# A helical minibinder against cob(I)yrinic acid a,c-diamide adenosyltransferase

The target was cob(I)yrinic acid a,c-diamide adenosyltransferase, or possibly one domain of it. The site was a surface of helices, loops and strands that mixed nonpolar and charged residues.

Target sequence: MEKINLELAKKVIAGAEKEAGNIGVQMVISVMDDGGNLVATHRMDDAWLASVDIARNKAWTAVALKMPTSNLEEATVPNAELWGLNTTNQGKIVVFGGGFPLEKDGKIVGAVGVSGGAVPQDVQVAQAAVDTFNAEK

Starting sequence of the 65-residue binder: SEEAAEARRRLEATFSEVRRIFREAGYSPEAFRRFAERNLEWYLRLSPGTEEAFREIVRALVARQ

Backbone model:
Amino acid sequence: MEKINLELAKKVIAGAEKEAGNIGVQMVISVMDDGGNLVATHRMDDAWLASVDIARNKAWTAVALKMPTSNLEEATVPNAELWGLNTTNQGKIVVFGGGFPLEKDGKIVGAVGVSGGAVPQDVQVAQAAVDTFNAEK
Amino acid sequence: SEEAAEARRRLEATFSEVRRIFREAGYSPEAFRRFAERNLEWYLRLSPGTEEAFREIVRALVARQ
Repeated sequence: MEKINLELAKKVIAGAEKEAGNIGVQMVISVMDDGGNLVATHRMDDAWLASVDIARNKAWTAVALKMPTSNLEEATVPNAELWGLNTTNQGKIVVFGGGFPLEKDGKIVGAVGVSGGAVPQDVQVAQAAVDTFNAEK
Repeated sequence: SEEAAEARRRLEATFSEVRRIFREAGYSPEAFRRFAERNLEWYLRLSPGTEEAFREIVRALVARQ
């Protein structure tokens, strides 16, 4: 099984940091391999402390459920069937956007998670990470 | 084909893991099935041509767990 190595993870994070800089938001960016093992995390200066855990857990959620974390949003609102999913798995499941699986040749090889701004900003920066991965893979 | 067999194995591993997460969280087999079906288009994007396999896998997991 192919794994994301540290060299690639650093490039993916740099792509995310460039976009975070473009939109003026300090982010935490985390990359995990396909087993949910942390490969690298960067906290941009002054990014929120809580975003360290949230970015990591977005990456974890994306690799664990094999989908963008934004796909969980509609099913997990109050009165939706999966309300409360974010309280399971010791609180690691993040049910809002900013996490994406990283895919090569139809196989998910890892994930990236981004936190530090509004959810649409997190998604935008995370998408830049995915775009960088796709260019480098 | 070999590519199709590999895609099926990846779907099975994925949904076994998701089913386990849902079961441990206390969600019903029906909740797991509806979640899987709600996200069908996403998973088919990763593994084109696997809709029949997807439905078979989900059905089997609901029946066993």

On the target, the site ran from Ala64 to Ala75, Glu81 to Asn89 and Pro101 to Ile108. All structures and effects on binding were computed predictions, not measurements. Each mutant was compared with the parent sequence, the best design up to that point.

## 1. Ala31 to Asn and Asn39 to Tyr

Changing Ala31 to Asn and Asn39 to Tyr, both in the binder's second helix, was predicted to be deleterious. Both mutations added bulk, but neither the starting design nor the mutant could be placed reliably on the target, so no contacts explained the result.

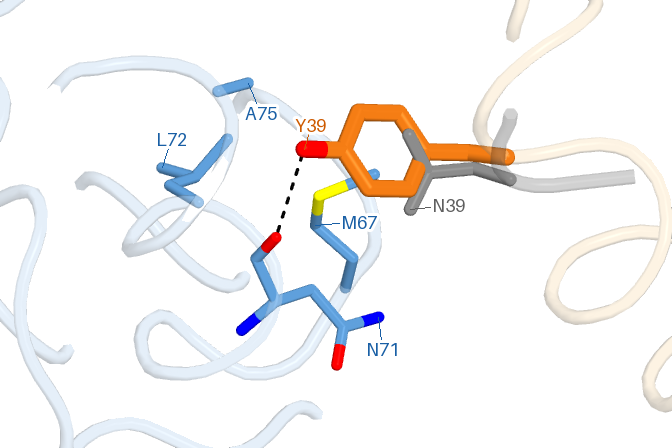
Binder Asn39 to Tyr near target Met67, Asn71 and Leu72, with the old side chain gray, the new one orange and target residues blue. These views use one predicted model apiece and draw its polar contacts as dashes; the description keeps to bonds found in a majority of the models.

## 2. Ile21 to Thr and Asn39 to Met

Predicted affinity was lower with Ile21 to Thr and Asn39 to Met. The first helix became more polar and the second more hydrophobic. The binding mode remained uncertain, leaving the cause unresolved, and the starting sequence was kept.

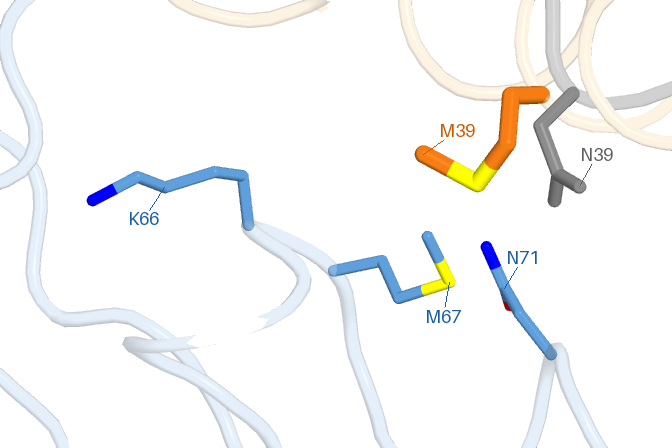
Binder Asn39 to Met near target Lys66, Met67 and Asn71.

## 3. Thr14 to Tyr and Ile21 to Val

With Thr14 to Tyr and Ile21 to Val in the first helix, the modelled interface improved greatly. A defined pose appeared, in which Tyr14 lay against target Lys66 and Ile108 and hydrogen-bonded to the Ile108 backbone, while Val21 met target Leu65. Tyrosine's broad ring and directional hydroxyl may have fixed the helix in place, and the smaller valine may have let it approach more closely. Their contributions were not separated, and both were carried forward.

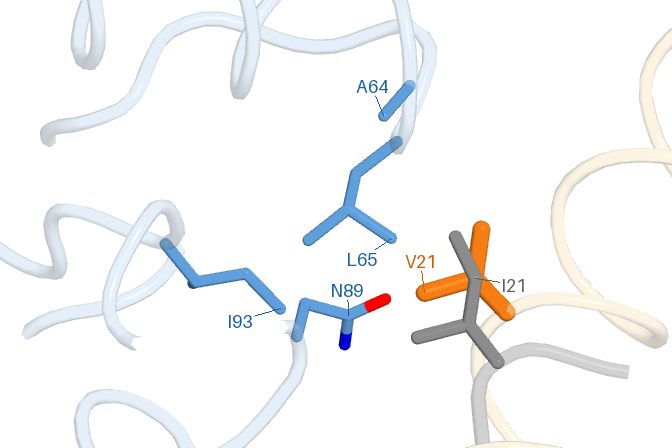
Binder Ile21 to Val beside target Ala64, Leu65, Asn89 and Ile93.

## 4. Val18 to Leu and Phe35 to Tyr

Val18 to Leu together with Phe35 to Tyr was predicted to be strongly deleterious, and the defined pose was lost. In the parent, Val18 rested on target Leu65 and Lys66, while Phe35, on the second helix, sat among target Met67, Leu72 and Leu82. A longer branch may have crowded the first patch, or a hydroxyl may have been costly to bury in the second.

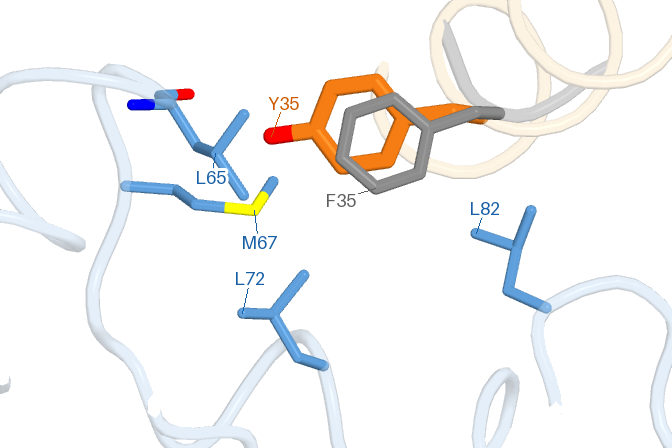
Binder Phe35 to Tyr, overlaid on the parent pose, with target Met67, Leu72 and Leu82.

## 5. Glu17 to Phe and Tyr27 to Lys

The mutations Glu17 to Phe and Tyr27 to Lys gave much lower predicted affinity and no reliable placement. Glu17 had formed a salt bridge with target Lys66, which phenylalanine could not reproduce. Tyr27, in the loop between the helices, had covered target Leu82 and Leu85 and hydrogen-bonded to the Leu85 backbone. A charged lysine probably suited those leucines poorly, although either mutation could have been responsible.

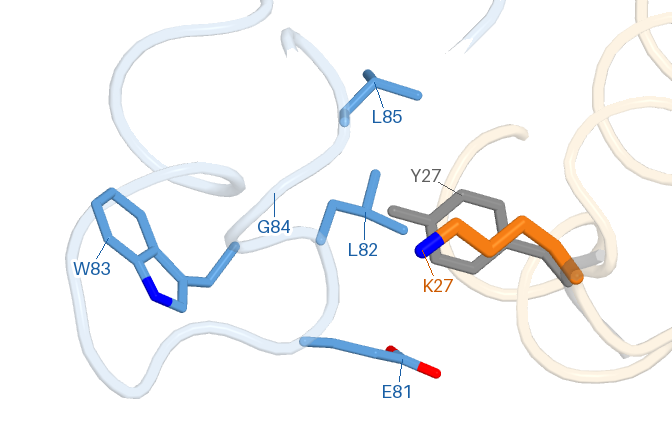
Binder Tyr27 to Lys, overlaid on the parent pose, along target Glu81 to Leu85.

## 6. Ala25 to Leu and Arg45 to Asn

After Ala25 to Leu and Arg45 to Asn, the modelled interface deteriorated sharply and became ill-defined. Ala25, at the end of the first helix, had touched target Thr88, where there may have been little room for leucine. On the second helix, the short, neutral asparagine could not replace the salt bridge from Arg45 to target Glu103.

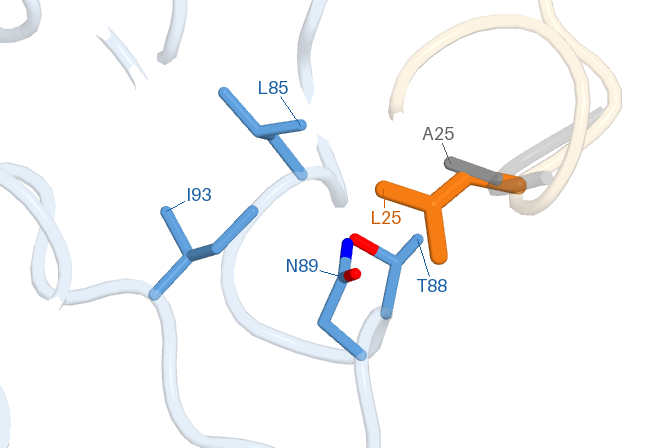
Binder Ala25 to Leu, overlaid on the parent pose, near target Leu85, Thr88 and Asn89.

## 7. Val21 to Trp and Arg45 to His

Predicted affinity was far lower for the mutant carrying Val21 to Trp and Arg45 to His, and its position was uncertain. An indole was plausibly too large for the space where Val21 met target Leu65. Histidine, shorter than arginine and mostly uncharged, was also an unlikely salt-bridge partner for target Glu103.

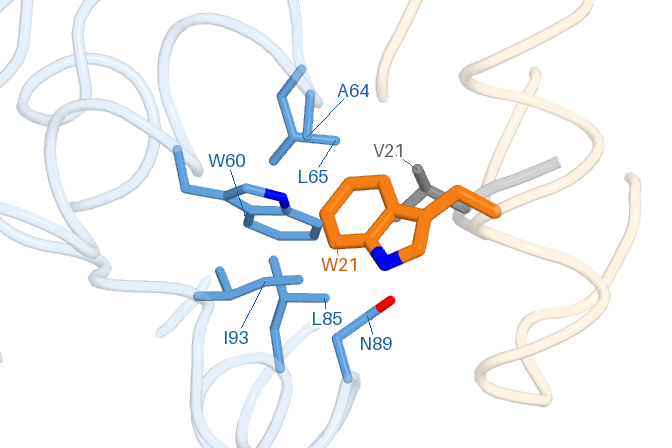
Binder Val21 to Trp, overlaid on the parent pose, near target Trp60, Ala64, Leu65 and Leu85.

## 8. Leu11 to Ala and Tyr27 to Arg

Combining Leu11 to Ala with Tyr27 to Arg was predicted to be highly deleterious, with no settled binding mode. Leu11 had made no persistent target contact, so any effect of shortening it may have come through the binder's own fold. Arginine, like lysine before it, put a charge where the tyrosine ring had covered target Leu82 and Leu85.

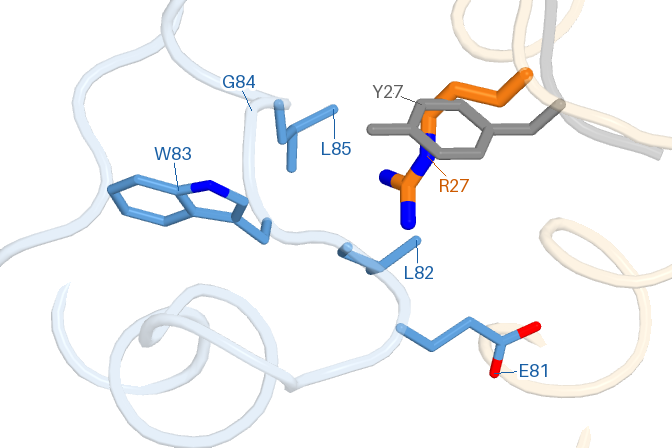
Binder Tyr27 to Arg, overlaid on the parent pose, along target Glu81 to Leu85.

## 9. Tyr14 to Phe and Trp42 to Phe

The modelled interface deteriorated severely with Tyr14 to Phe and Trp42 to Phe, leaving no dependable pose. Trp42, on the second helix, had contacted target Met67, Pro68 and Pro101 and hydrogen-bonded to the Lys66 backbone, much as Tyr14 had bonded to the backbone of target Ile108. Phenylalanine kept both positions aromatic but removed both polar groups, suggesting that a ring alone was insufficient at one or both.

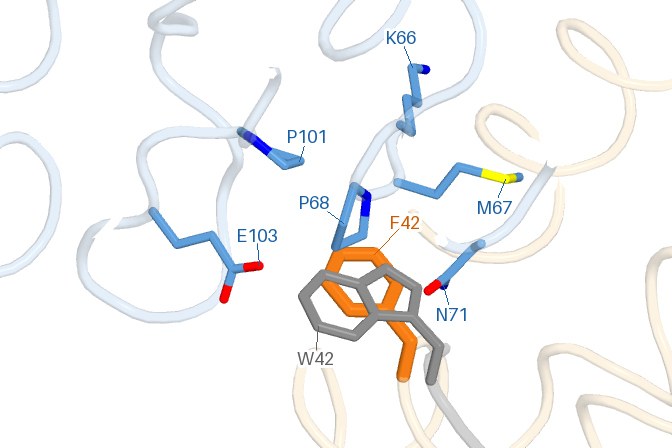
Binder Trp42 to Phe beside target Lys66, Met67, Pro68 and Pro101.

## 10. Ala31 to Asp and Arg45 to Tyr

Ala31 to Asp with Arg45 to Tyr gave much lower predicted affinity, and the binder could no longer be placed with confidence. Ala31 had only grazed target Glu81, but an aspartate there may have been repelled by it. Tyrosine gave up the charge pairing with target Glu103. Position 45 had changed only alongside other mutations, so the value of that salt bridge remained an inference.

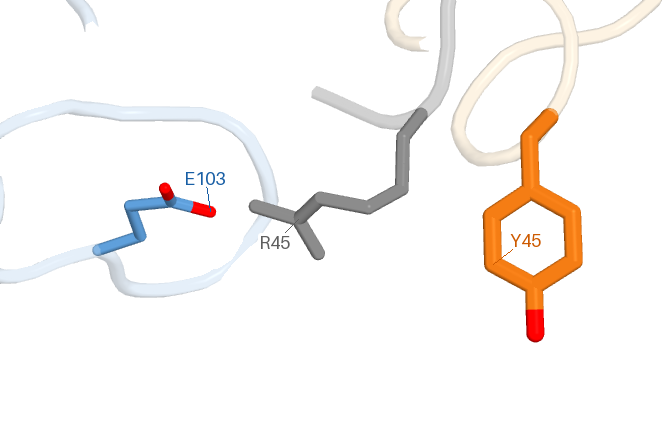
Binder Arg45 to Tyr, overlaid on the parent pose, opposite target Glu103.

## 11. Arg9 to Glu and Tyr14 to Thr

The pair Arg9 to Glu and Tyr14 to Thr was predicted to be deleterious. Position 9 made no lasting target contact in either form. Thr14 still touched target Lys66 but lost both the packing and the backbone hydrogen bond at target Ile108, the likelier cause of the decline. A defined pose survived without the tyrosine, hinting that Val21 had contributed to the gain in mutant 3.

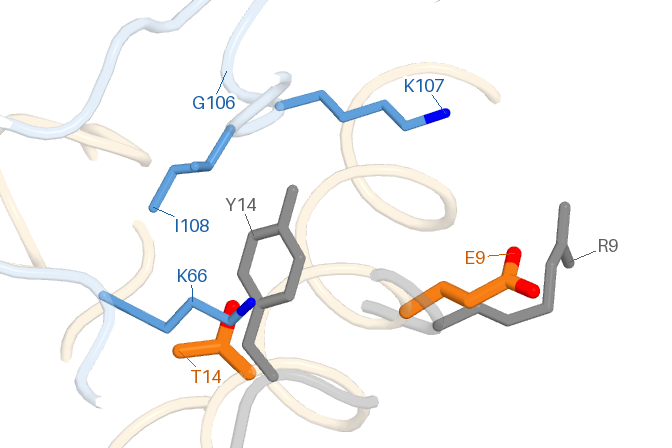
Binder Tyr14 to Thr and Arg9 to Glu, with target Lys66, Gly106, Lys107 and Ile108.

## 12. Leu46 to Asn

Leu46 to Asn alone made predicted affinity far lower and left the pose undetermined. The leucine, on the second helix, had lain against target Glu103 and Ile108. Asparagine is only somewhat smaller but much more polar, so the result pointed to a need for nonpolar surface beside Ile108.

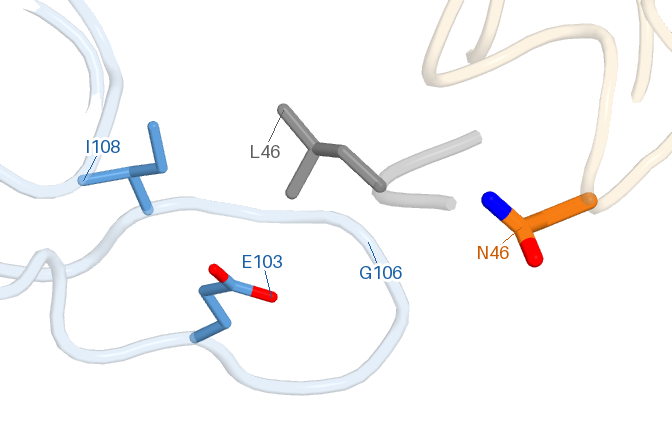
Binder Leu46 to Asn, overlaid on the parent pose, near target Glu103, Gly106 and Ile108.

## 13. Phe22 to Leu

Phe22 to Leu, in the first helix, was predicted to be strongly beneficial. Both side chains contacted target Leu82, and the new interactions arose elsewhere. Tyr27 gained hydrogen bonds to the backbone of target Leu82 and Trp83, and Phe35 reached target Ala75. The smaller residue apparently let its neighbours settle closer while preserving hydrophobic contact. This mutant became the parent sequence.

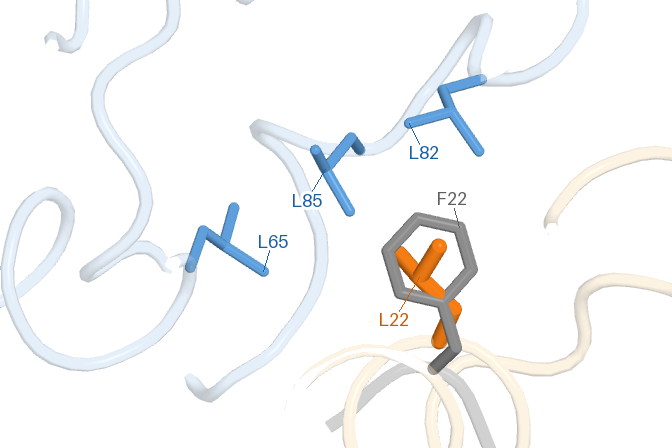
Binder Phe22 to Leu among target Leu65, Leu82 and Leu85.

## 14. Val18 to Ala and Arg34 to Asn

With Val18 to Ala and Arg34 to Asn, the modelled interface deteriorated greatly. Where valine had packed against target Leu65 and Lys66, alanine merely brushed Ala64 and Leu65. On the second helix, Asn34 still touched target Glu81, but a hydrogen bond replaced the salt bridge. Binder Arg38 also lost its packing and salt bridge with target Glu74, and Phe35 lost target Ala75, suggesting that both helices had loosened.

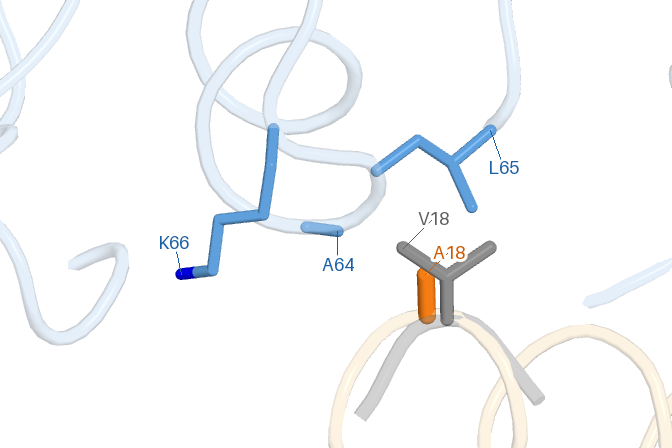
Binder Val18 to Ala beside target Ala64, Leu65 and Lys66.

## 15. Ala25 to Ser and Trp42 to Tyr

Predicted affinity was much lower after Ala25 to Ser and Trp42 to Tyr. Ser25 stayed against target Thr88 and added a hydrogen bond to Asn89. Tyr42 kept target Met67 and Pro68, lost Pro101, and bonded to Glu103 instead of the Lys66 backbone. Target Glu81 also lost its contact with Ala31 and its salt bridge with Arg34. The new hydrogen bonds may not have repaid these losses or the cost of removing water from the hydroxyls.

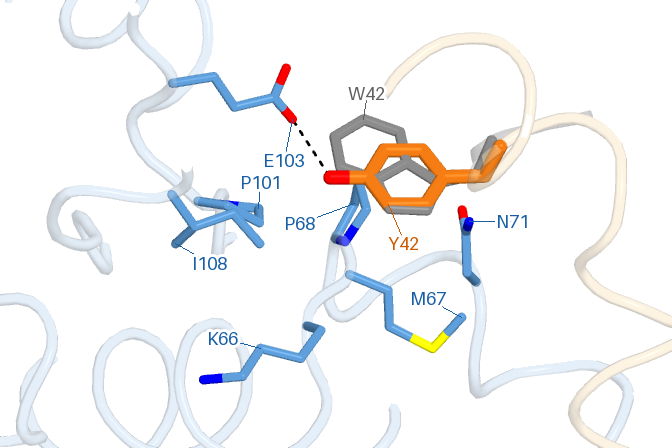
Binder Trp42 to Tyr near target Lys66, Met67, Pro68, Pro101 and Glu103.

## 16. Tyr27 to Met and Phe35 to Leu

Tyr27 to Met and Phe35 to Leu together improved the modelled interface. Met27 covered target Leu82 and Leu85 without the tyrosine's backbone hydrogen bonds, and Leu35 retained target Met67, Leu72 and Leu82 but not Ala75. Binder Leu22 now reached target Leu65 and Leu85, and Asn39 packed against target Asn71, although Tyr43 lost target Met67 and its bond to the Leu65 backbone. Closer packing seemed to outweigh the lost hydrogen bonds. Both mutations entered the parent sequence.

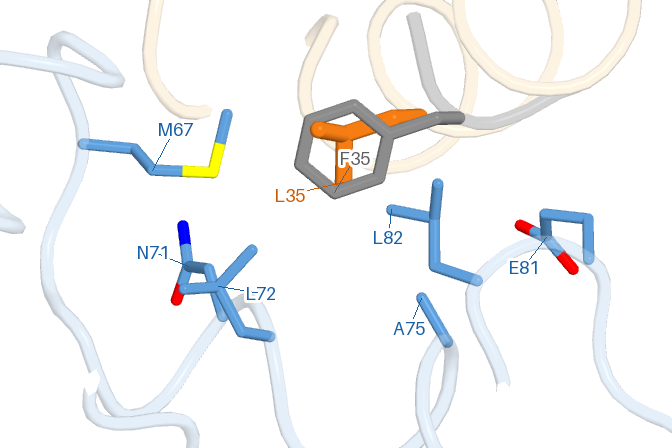
Binder Phe35 to Leu among target Met67, Leu72, Ala75 and Leu82.

## 17. Leu35 to Phe

Reverting Leu35 to Phe was predicted to be strongly deleterious. The ring regained target Ala75 and binder Tyr43 recovered its former contacts, while Asn39 stopped packing against target Asn71. With Met27 present, leucine was therefore clearly preferred, probably because its shape fitted better even though it touched less. The comparison also suggested that Leu35, rather than Met27, had driven the preceding gain.

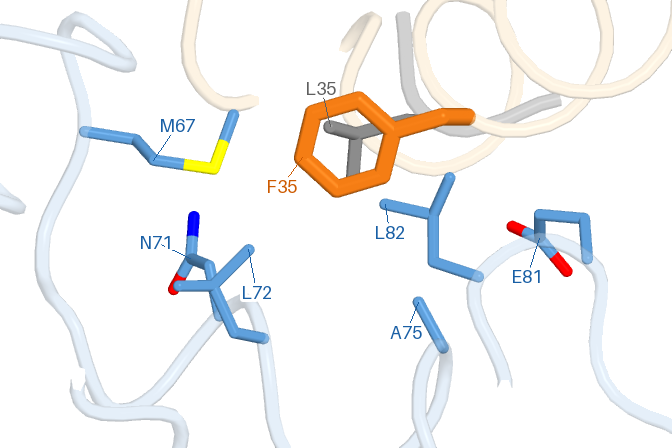
Binder Leu35 to Phe among target Met67, Asn71, Leu72, Ala75 and Leu82.

## 18. Trp42 to Tyr

On its own, Trp42 to Tyr was predicted to be neutral. Tyrosine kept target Pro68 and gave up Met67, Pro101 and the Lys66 backbone bond, but it packed against and hydrogen-bonded to target Glu103, apparently an even exchange. This cast suspicion on Ser25 in mutant 15, although the parent sequence had since changed. Trp42 was retained.

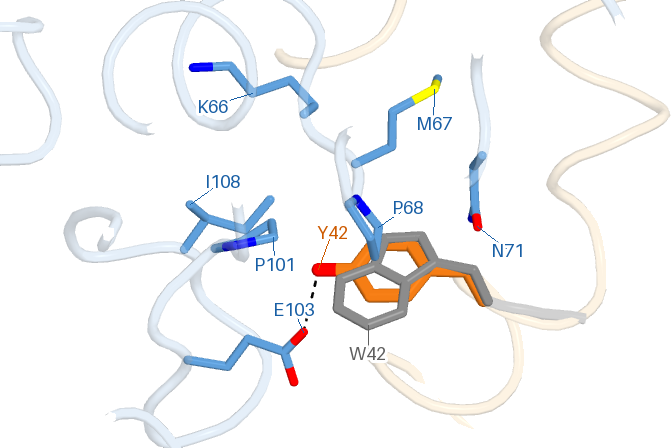
Binder Trp42 to Tyr beside target Lys66, Pro68, Pro101 and Glu103.

## 19. Arg34 to Lys

Arg34 to Lys left predicted affinity essentially unchanged. Lysine lay against target Glu81 as arginine had, and binder Tyr43 regained its hydrogen bond to the backbone of target Leu65. Either long, positively charged side chain appeared to suit this acidic neighbour, and the parent sequence kept Arg34.

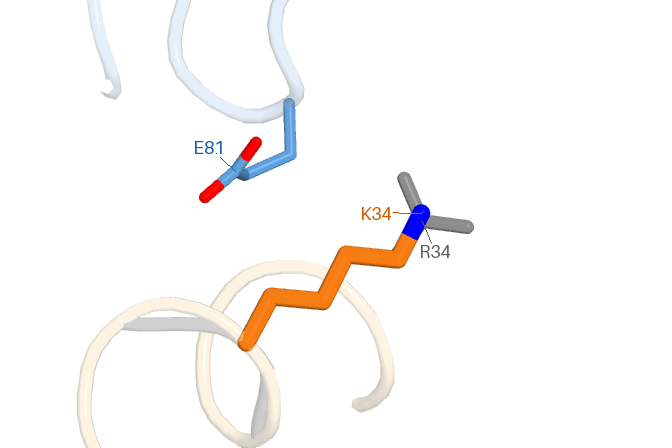
Binder Arg34 to Lys opposite target Glu81.

## The final design and the target's preferences

The best design was mutant 16, which differed from the start by Thr14 to Tyr, Ile21 to Val, Phe22 to Leu, Tyr27 to Met and Phe35 to Leu. Its interface was modelled with confidence, and its predicted affinity was far higher than that of the start.

Final sequence: SEEAAEARRRLEAYFSEVRRVLREAGMSPEAFRRLAERNLEWYLRLSPGTEEAFREIVRALVARQ

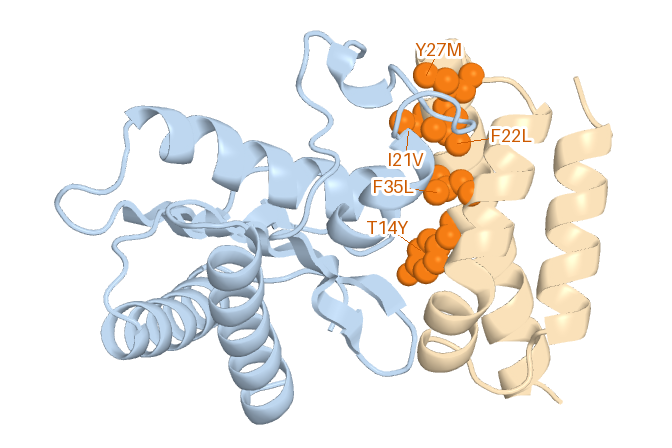
The final complex, with the target pale blue, the binder pale orange and side chains that differ from the start as orange spheres.

The predictions favored a hydrophobic centre built from side chains of moderate size. Binder Val18, Val21, Leu22, Met27 and Leu35 covered target Leu65, Met67, Leu72, Leu82 and Leu85, while Leu46 met target Ile108. The firmest evidence came from single mutations, which favored leucine over phenylalanine at positions 22 and 35 and over asparagine at 46.

Beside this centre, the predictions favored aromatic residues able to form hydrogen bonds: tyrosine at 14, facing the backbone of target Ile108, and tryptophan or tyrosine at 42. Binder Asn39 bonded to target Asn71, and Arg10 and Tyr43 to the target backbone. Complementary charges lined the rim, with Glu17 opposite target Lys66, Arg38 opposite target Glu74 and Glu81, and arginine or lysine at 34 beside Glu81.

Paired mutations gave more tentative evidence on what to avoid. The predictions disfavored enlarging or shrinking Val18, adding bulk at 21, replacing Ala25 with a larger or polar residue, placing a positive charge at 27 or a negative one at 31, and removing the charge at 17 or 45.